A binder for this site on CutA, a divalent-cation tolerance protein from Hyphomicrobium, faces a mixed chemical problem. Small nonpolar side chains and proline rings sit among aspartate and glutamates, across helices, loops and strands. Burying the former sheds water favorably, while burying the latter is costly without a polar partner.

The target sequence: MSTNDKPPSRDIEEEPATPAGDVVMIYATFPDRSAALALGRELVEQGLAGCINVLPAMTSIYVWKGETETAEEAVLIAKLSRQGADRAVAHIVANHPYETPAVLVVPVVGGSSDYLNWVVGGTRP

The starting binder, a nanobody: QVQLQESGGGLVQAGGSLRLSCAVSGITFSELIMYWYRQAPGKQRELVAIIGTKGKTIYADSAKGRFTISRDNTKNTVYLQMDNLKPEDTAVYYCNAARRRRRYWGQGTQVTVSS

Predicted structure:
Amino acid sequence: MSTNDKPPSRDIEEEPATPAGDVVMIYATFPDRSAALALGRELVEQGLAGCINVLPAMTSIYVWKGETETAEEAVLIAKLSRQGADRAVAHIVANHPYETPAVLVVPVVGGSSDYLNWVVGGTRP
Amino acid sequence: QVQLQESGGGLVQAGGSLRLSCAVSGITFSELIMYWYRQAPGKQRELVAIIGTKGKTIYADSAKGRFTISRDNTKNTVYLQMDNLKPEDTAVYYCNAARRRRRYWGQGTQVTVSS
């Protein structure tokens, strides 16, 4: 948002509103912040995501071979057009340091119109 | 005892090449995600490259096109081939291994690129 208080009275008529169903978030986990940032930067630079966020620390708890395990990880959130979702997932999986990474596509059911438009505009068709 | 031992650093002229090695013992190497980091005097440590358990690579922008990370699971060793070196590449280079909950660091090897 600009510091200017500009009402969006004409934006809807000049650009079609992006339906929320045209945007997805990708949730992906990584061994650390550095791995998440490196791959997240590629997604943006190659137009596979409109933007990314990295949550630098989280604790994972899961059962593996009958034992409860705890791991320190990072989270990549990518926001992109639904049309580009398969392409982005494929890129993340192919370039991920884990053999079987968690990569989930989460539908966006609502949001600010200007932001949704911006996300779609930043994602290659 | 897990040990990471870097080697291959040294003094090289700008435009030259070096190959860094990191030998790993005391842990199953094939399960490790391997990293190279570097730290120049007065700067924060920065990522250079990552190689996953199946050989997938990720590079920092400063390394793309000039540096190549590789691994040899039969020798329990990760490598960093560094070509077209520049004075800006002068740093201590650190090997790092990750296995789920644990990280292991080497002691570092100095790379100095003279102009």

Numbering runs sequentially along each chain, without an antibody scheme. All structures and changes in binding here are computed, not measured. Every mutation is in the binder, and each design is built on and compared with the best design so far.

The first design, Lys54→Arg/Ile58→Leu/Ala98→Lys, is predicted to be affinity-enhancing. In CDR2, Arg54 keeps the salt bridge to the target's Glu99, while Leu58 extends from the target's Ala38 to Ala35, Leu39 and Pro97. In CDR3, Lys98 hydrogen-bonds to the target backbone at Pro31 and Glu72, where alanine made no lasting contact. Credit cannot be divided, and all three carry forward.

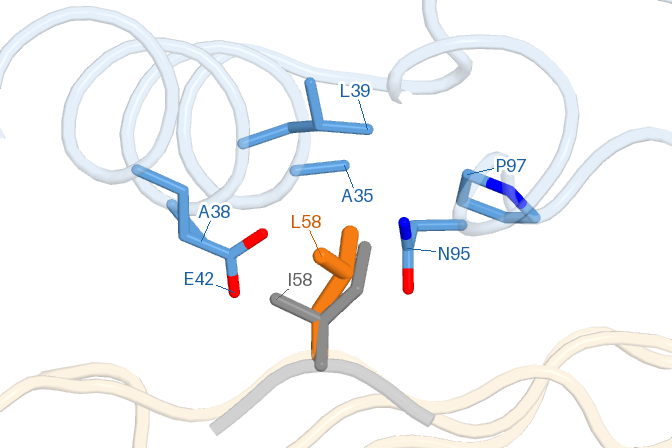
Ile58→Leu near the target's Ala35, Ala38, Leu39 and Pro97, with the old side chain gray, the new one orange and target residues blue. Throughout, dashed lines are the polar contacts of just the one model drawn; the discussion ignores those that don't recur across predictions.

Against that baseline, Thr57→Ile/Leu58→Phe sharply lowers predicted affinity. No reliable bound arrangement emerges. Thr57 only grazed the target's Asn95, so the likelier culprit is a ring too bulky for leucine's place against the helix.

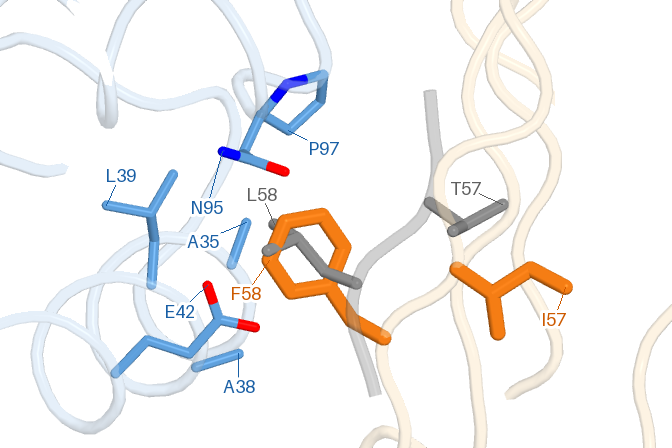
Thr57→Ile/Leu58→Phe near the target's Ala38, Leu39 and Asn95.

Swapping in Arg54→Ser/Leu58→Ile is expected to leave binding about as good. Ser54 gives up the Glu99 salt bridge and Ile58 loses Ala35, but the binder's Lys56 gains hydrogen bonds to the target backbone at His96 and Tyr98, perhaps compensating. Neither mutation is kept.

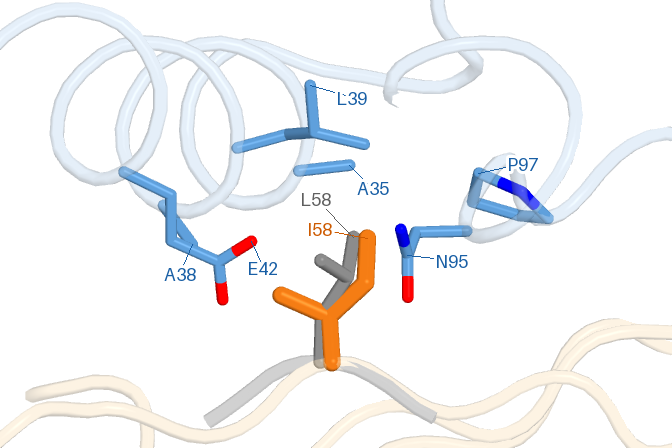
Leu58→Ile near the target's Ala35, Ala38, Leu39 and Pro97.

Ile50→Val is computed to be affinity-reducing. This CDR2 side chain trades the target's Ala35 for Pro97, which the binder's Ile33 stops touching. One carbon shorter, valine probably fills this nonpolar space less well, and isoleucine stays.

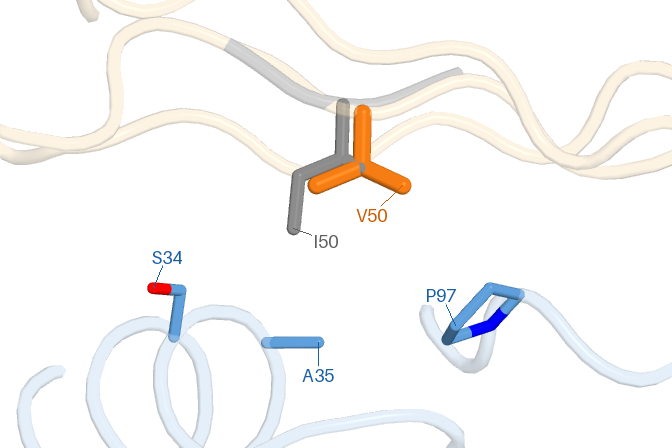
Ile50→Val near the target's Ser34, Ala35 and Pro97.

Ile33→Lys lowers predicted affinity steeply, leaving no dependable pose. In CDR1, isoleucine rests against the rings of the target's Pro31, Pro97 and Tyr98, which would offer a buried charge little in return for its lost water.

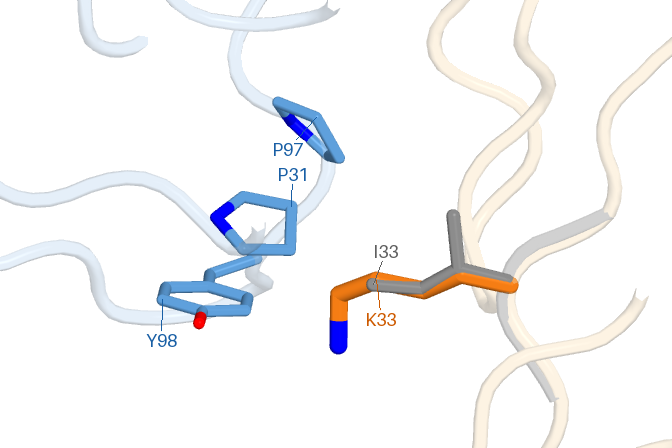
Ile33→Lys, laid onto the earlier design's pose, near the target's Pro31, Pro97 and Tyr98.

Arg54→Gly should make a stronger binder, according to the prediction, and is kept. A hydrogen bond from the binder's backbone to Glu99 replaces the salt bridge, and Lys56 again engages the target backbone at His96 and Tyr98. Glycine's flexibility may let CDR2 settle more comfortably.

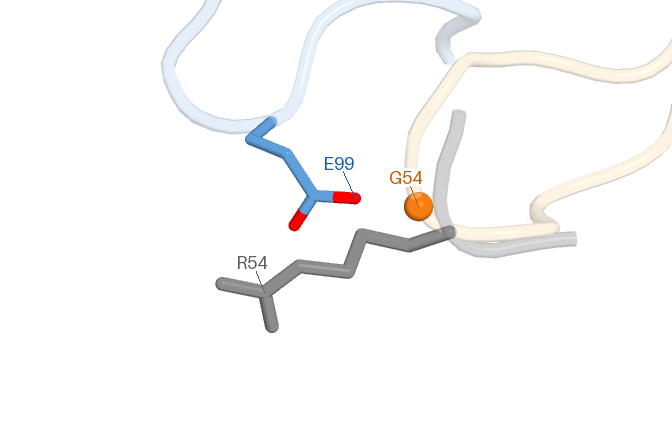
Arg54→Gly beside the target's Glu99.

Tyr35→Val comes out as strongly affinity-reducing in the model, with no trustworthy complex. This CDR1 tyrosine both lies against the target's Asp32 and hydrogen-bonds to it. Valine has neither the reach nor the hydroxyl.

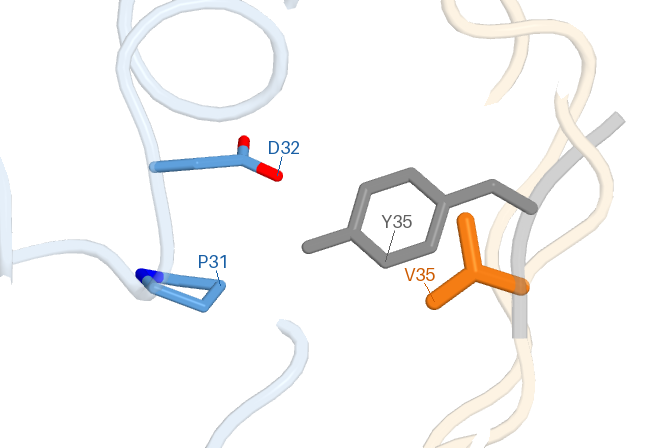
Tyr35→Val near the target's Pro31 and Asp32.

Relative to the best design so far, Ile33→Leu/Arg100→Lys raises predicted affinity, and both carry forward. Leu33 retains Pro31 and Tyr98 but releases Pro97, which Leu58 now touches. In CDR3, Lys100 preserves the salt bridge to the target's Glu69 and also nestles against it. These modest shifts don't clearly explain the gain.

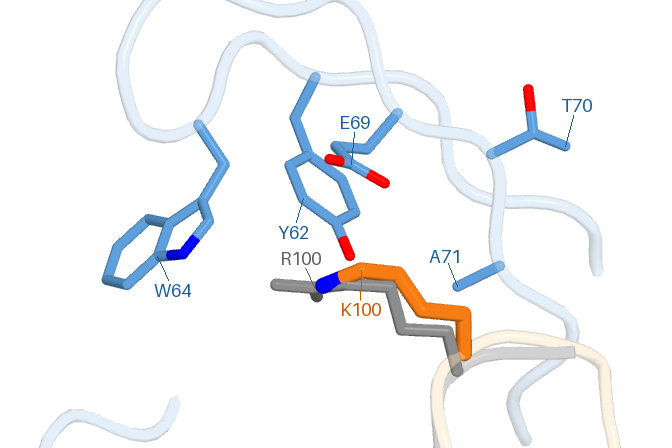
Arg100→Lys near the target's Tyr62, Trp64 and Glu69.

With Gly52→Ser/Lys56→Thr, the binder is expected to be much weaker. Lys56 had hydrogen-bonded to the target backbone at Val93, His96 and Tyr98, whereas threonine only contacts Asn95. Ser52 meets Pro97, while the binder's Ile50 and Leu58 lose it. Removing lysine's anchor probably matters most, though serine may also crowd the loop.

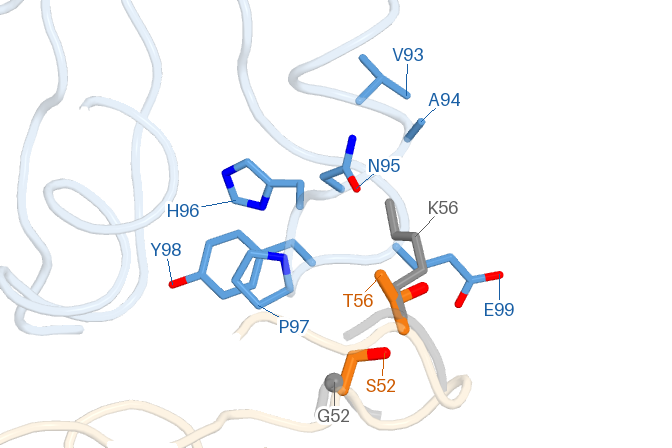
Gly52→Ser/Lys56→Thr near the target's stretch from Val93 to Glu99.

Ile50→Leu/Leu58→Arg/Arg103→Tyr is predicted to be severely affinity-reducing, and yields no credible pose. It reshapes one nonpolar contact with Ala35 and Pro97, puts charge into its neighbor, and removes CDR3's salt bridge to Asp32. Any of these could contribute.

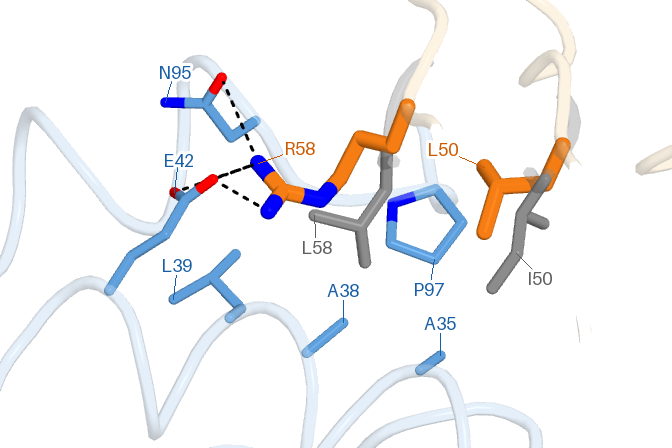
Ile50→Leu/Leu58→Arg near the target's Ala35, Ala38, Leu39 and Pro97.

Thr57→Ser/Arg103→Gly takes computed affinity below the baseline. Position 57 still just brushes Asn95, but glycine abandons Asp32, and Leu58 slips off Pro97. The missing charge pair is the more plausible cause.

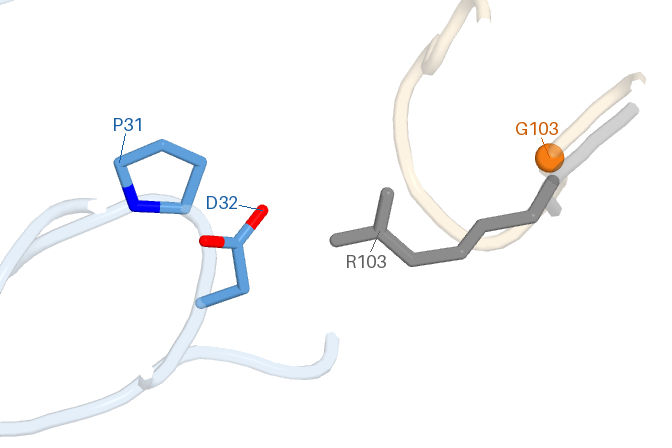
Arg103→Gly near the target's Pro31 and Asp32.

Bringing in Lys100→Leu/Arg101→Met gives a stronger predicted binder, and both are kept. Leu100 spreads over the target's Glu69, Thr70 and Ala71, while Met101 adds Ala71 to arginine's contacts with Thr70 and Glu72. Gly54 loses its hydrogen bond, but the binder's Arg99 takes over the Glu69 salt bridge. This strand apparently welcomes nonpolar cover while its charge still has a partner.

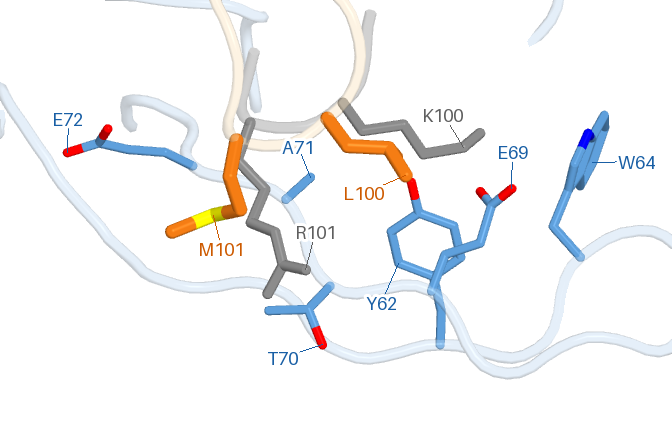
Lys100→Leu/Arg101→Met near the target's Glu69, Thr70, Ala71 and Glu72.

Arg99→Tyr/Leu100→Arg/Arg103→Tyr is modelled as affinity-reducing. Tyr99 makes no lasting contact, and Arg100 assumes the Glu69 salt bridge but leaves Thr70 and Ala71. Tyr103 offers Asp32 only a neutral hydrogen bond. Both lost cover and weaker charge pairing could be responsible.

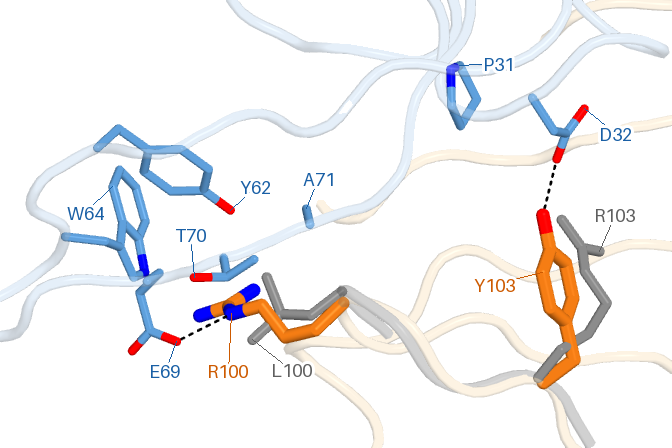
Leu100→Arg/Arg103→Tyr near the target's Asp32, Glu69, Thr70 and Ala71.

Compared with the best design so far, Lys56→Arg/Lys98→Tyr greatly lowers predicted affinity, and the pose becomes uncertain. Both lysines donated hydrogen bonds to the target backbone, at the His96 loop and Glu72 respectively. Arginine keeps the charge, but its broad, flat tip may not fit, and tyrosine drops the charge altogether.

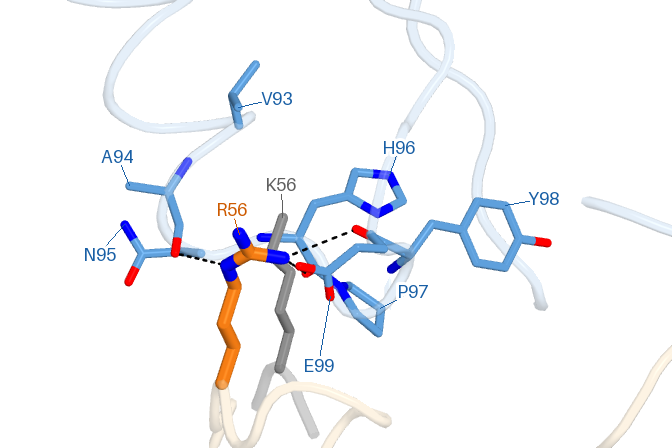
Lys56→Arg near the target's Val93, His96 and Tyr98.

Ile50→Asn/Gly54→Ala/Leu58→Phe is expected to leave a far weaker binder, without a convincing docked position. Asparagine would bring a polar amide to Ala35 and Pro97, alanine restricts the loop, and phenylalanine again adds bulk beside the helix. Their effects cannot be separated.

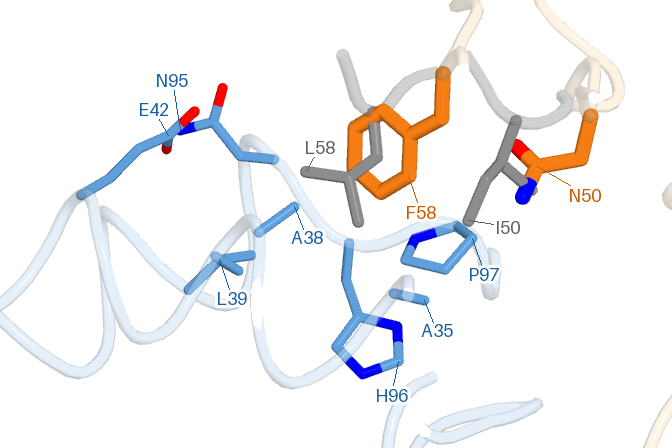
Ile50→Asn/Leu58→Phe near the target's Ala35, Ala38, Leu39 and Pro97.

The prediction for Leu33→Asp/Gly54→Ala/Leu100→Gly is strongly affinity-reducing. Ala54 touches Glu99, but Asp33 loses Pro31 and only skims Tyr98, and Gly100 scarcely covers the strand. The binder's Tyr35 also leaves Asp32, whose hydrogen bond passes to framework Tyr37. Stripping nonpolar contacts from both regions probably unsettles the fit.

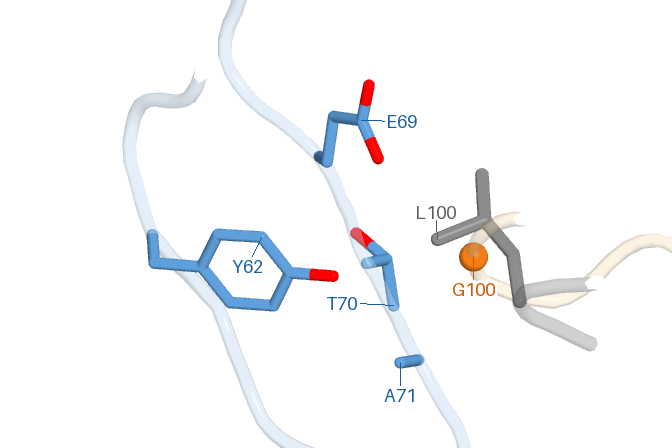
Leu100→Gly near the target's Tyr62, Glu69, Thr70 and Ala71.

Tyr35→Ala/Gly52→Lys/Leu58→Ala drops computed affinity far below the baseline. The binder adopts a different pose, with Lys52 against Glu99 and neither alanine in stable contact. Without the side chains that held Asp32 and the helix, the original orientation presumably has too little support.

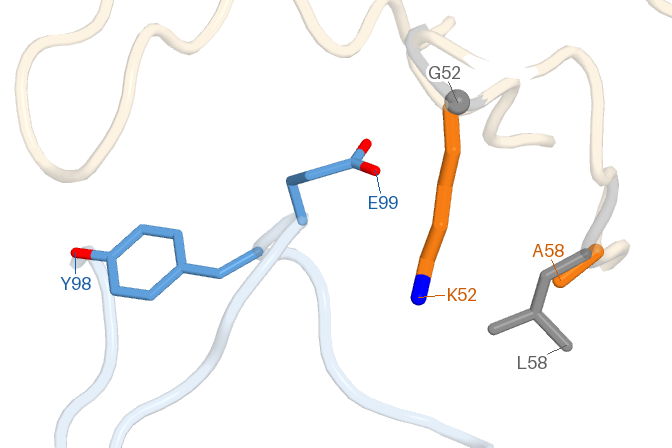
Gly52→Lys/Leu58→Ala near the target's Tyr98 and Glu99, with the old binder laid onto the new pose.

Swapping in Gly54→Ile/Leu58→Tyr is predicted to weaken binding greatly, and no pose is well supported. Isoleucine may strain a loop that did best with glycine. Every design with an aromatic ring at 58 fares badly too, suggesting limited room, although each carries other mutations.

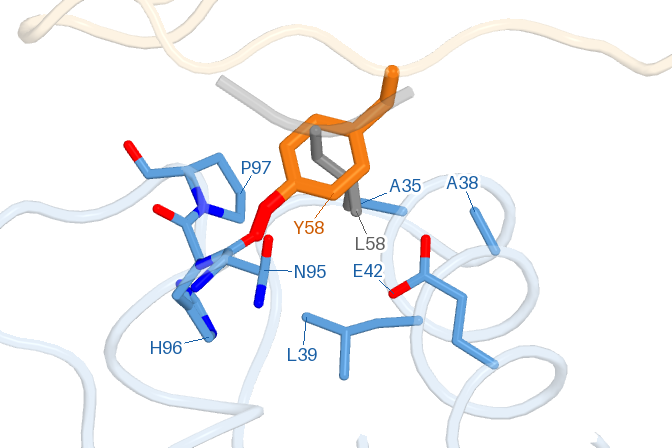
Leu58→Tyr near the target's Ala35, Ala38, Leu39 and Pro97.

The best design overall combines Ile33→Leu/Lys54→Gly/Ile58→Leu/Ala98→Lys/Arg100→Leu/Arg101→Met. Its predicted binding is far better than the start's, and its interface is modelled with confidence.

Its sequence: QVQLQESGGGLVQAGGSLRLSCAVSGITFSELLMYWYRQAPGKQRELVAIIGTGGKTLYADSAKGRFTISRDNTKNTVYLQMDNLKPEDTAVYYCNAKRLMRRYWGQGTQVTVSS

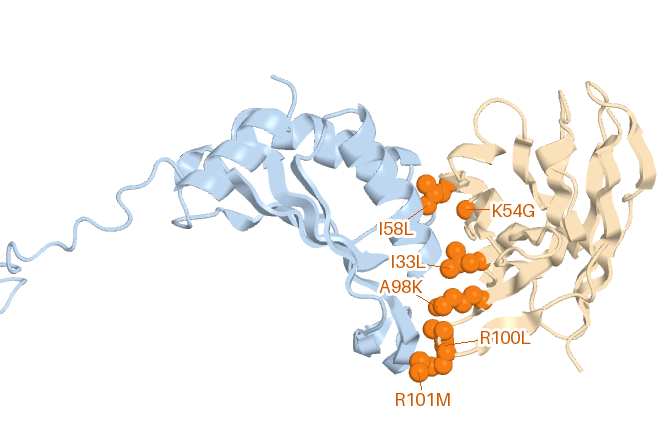
The whole final complex, with the target pale blue, the binder pale orange and side chains that differ from the start as orange spheres.

For this target, the predictions favor fitted nonpolar side chains surrounded by polar anchors. The binder's Leu33 covers the target's Pro31 and Tyr98, Ile50 and Leu58 cover the Ala35 helix and Pro97, and Leu100 and Met101 lie along the strand from Glu69 to Glu72. Around them, the binder's Tyr35 and Arg103 hold Asp32, Arg99 pairs with Glu69, and Lys56 and Lys98 hydrogen-bond to the target backbone. Glycine suits position 54, where a salt bridge is dispensable.

The predictions argue against charge at 33 and against shrinking Tyr35 or Ile50. With less certainty, since those mutations came in combination, they also disfavor aromatic, charged or tiny side chains at 58, enlarging Gly52, and replacing the anchoring lysines or Arg103.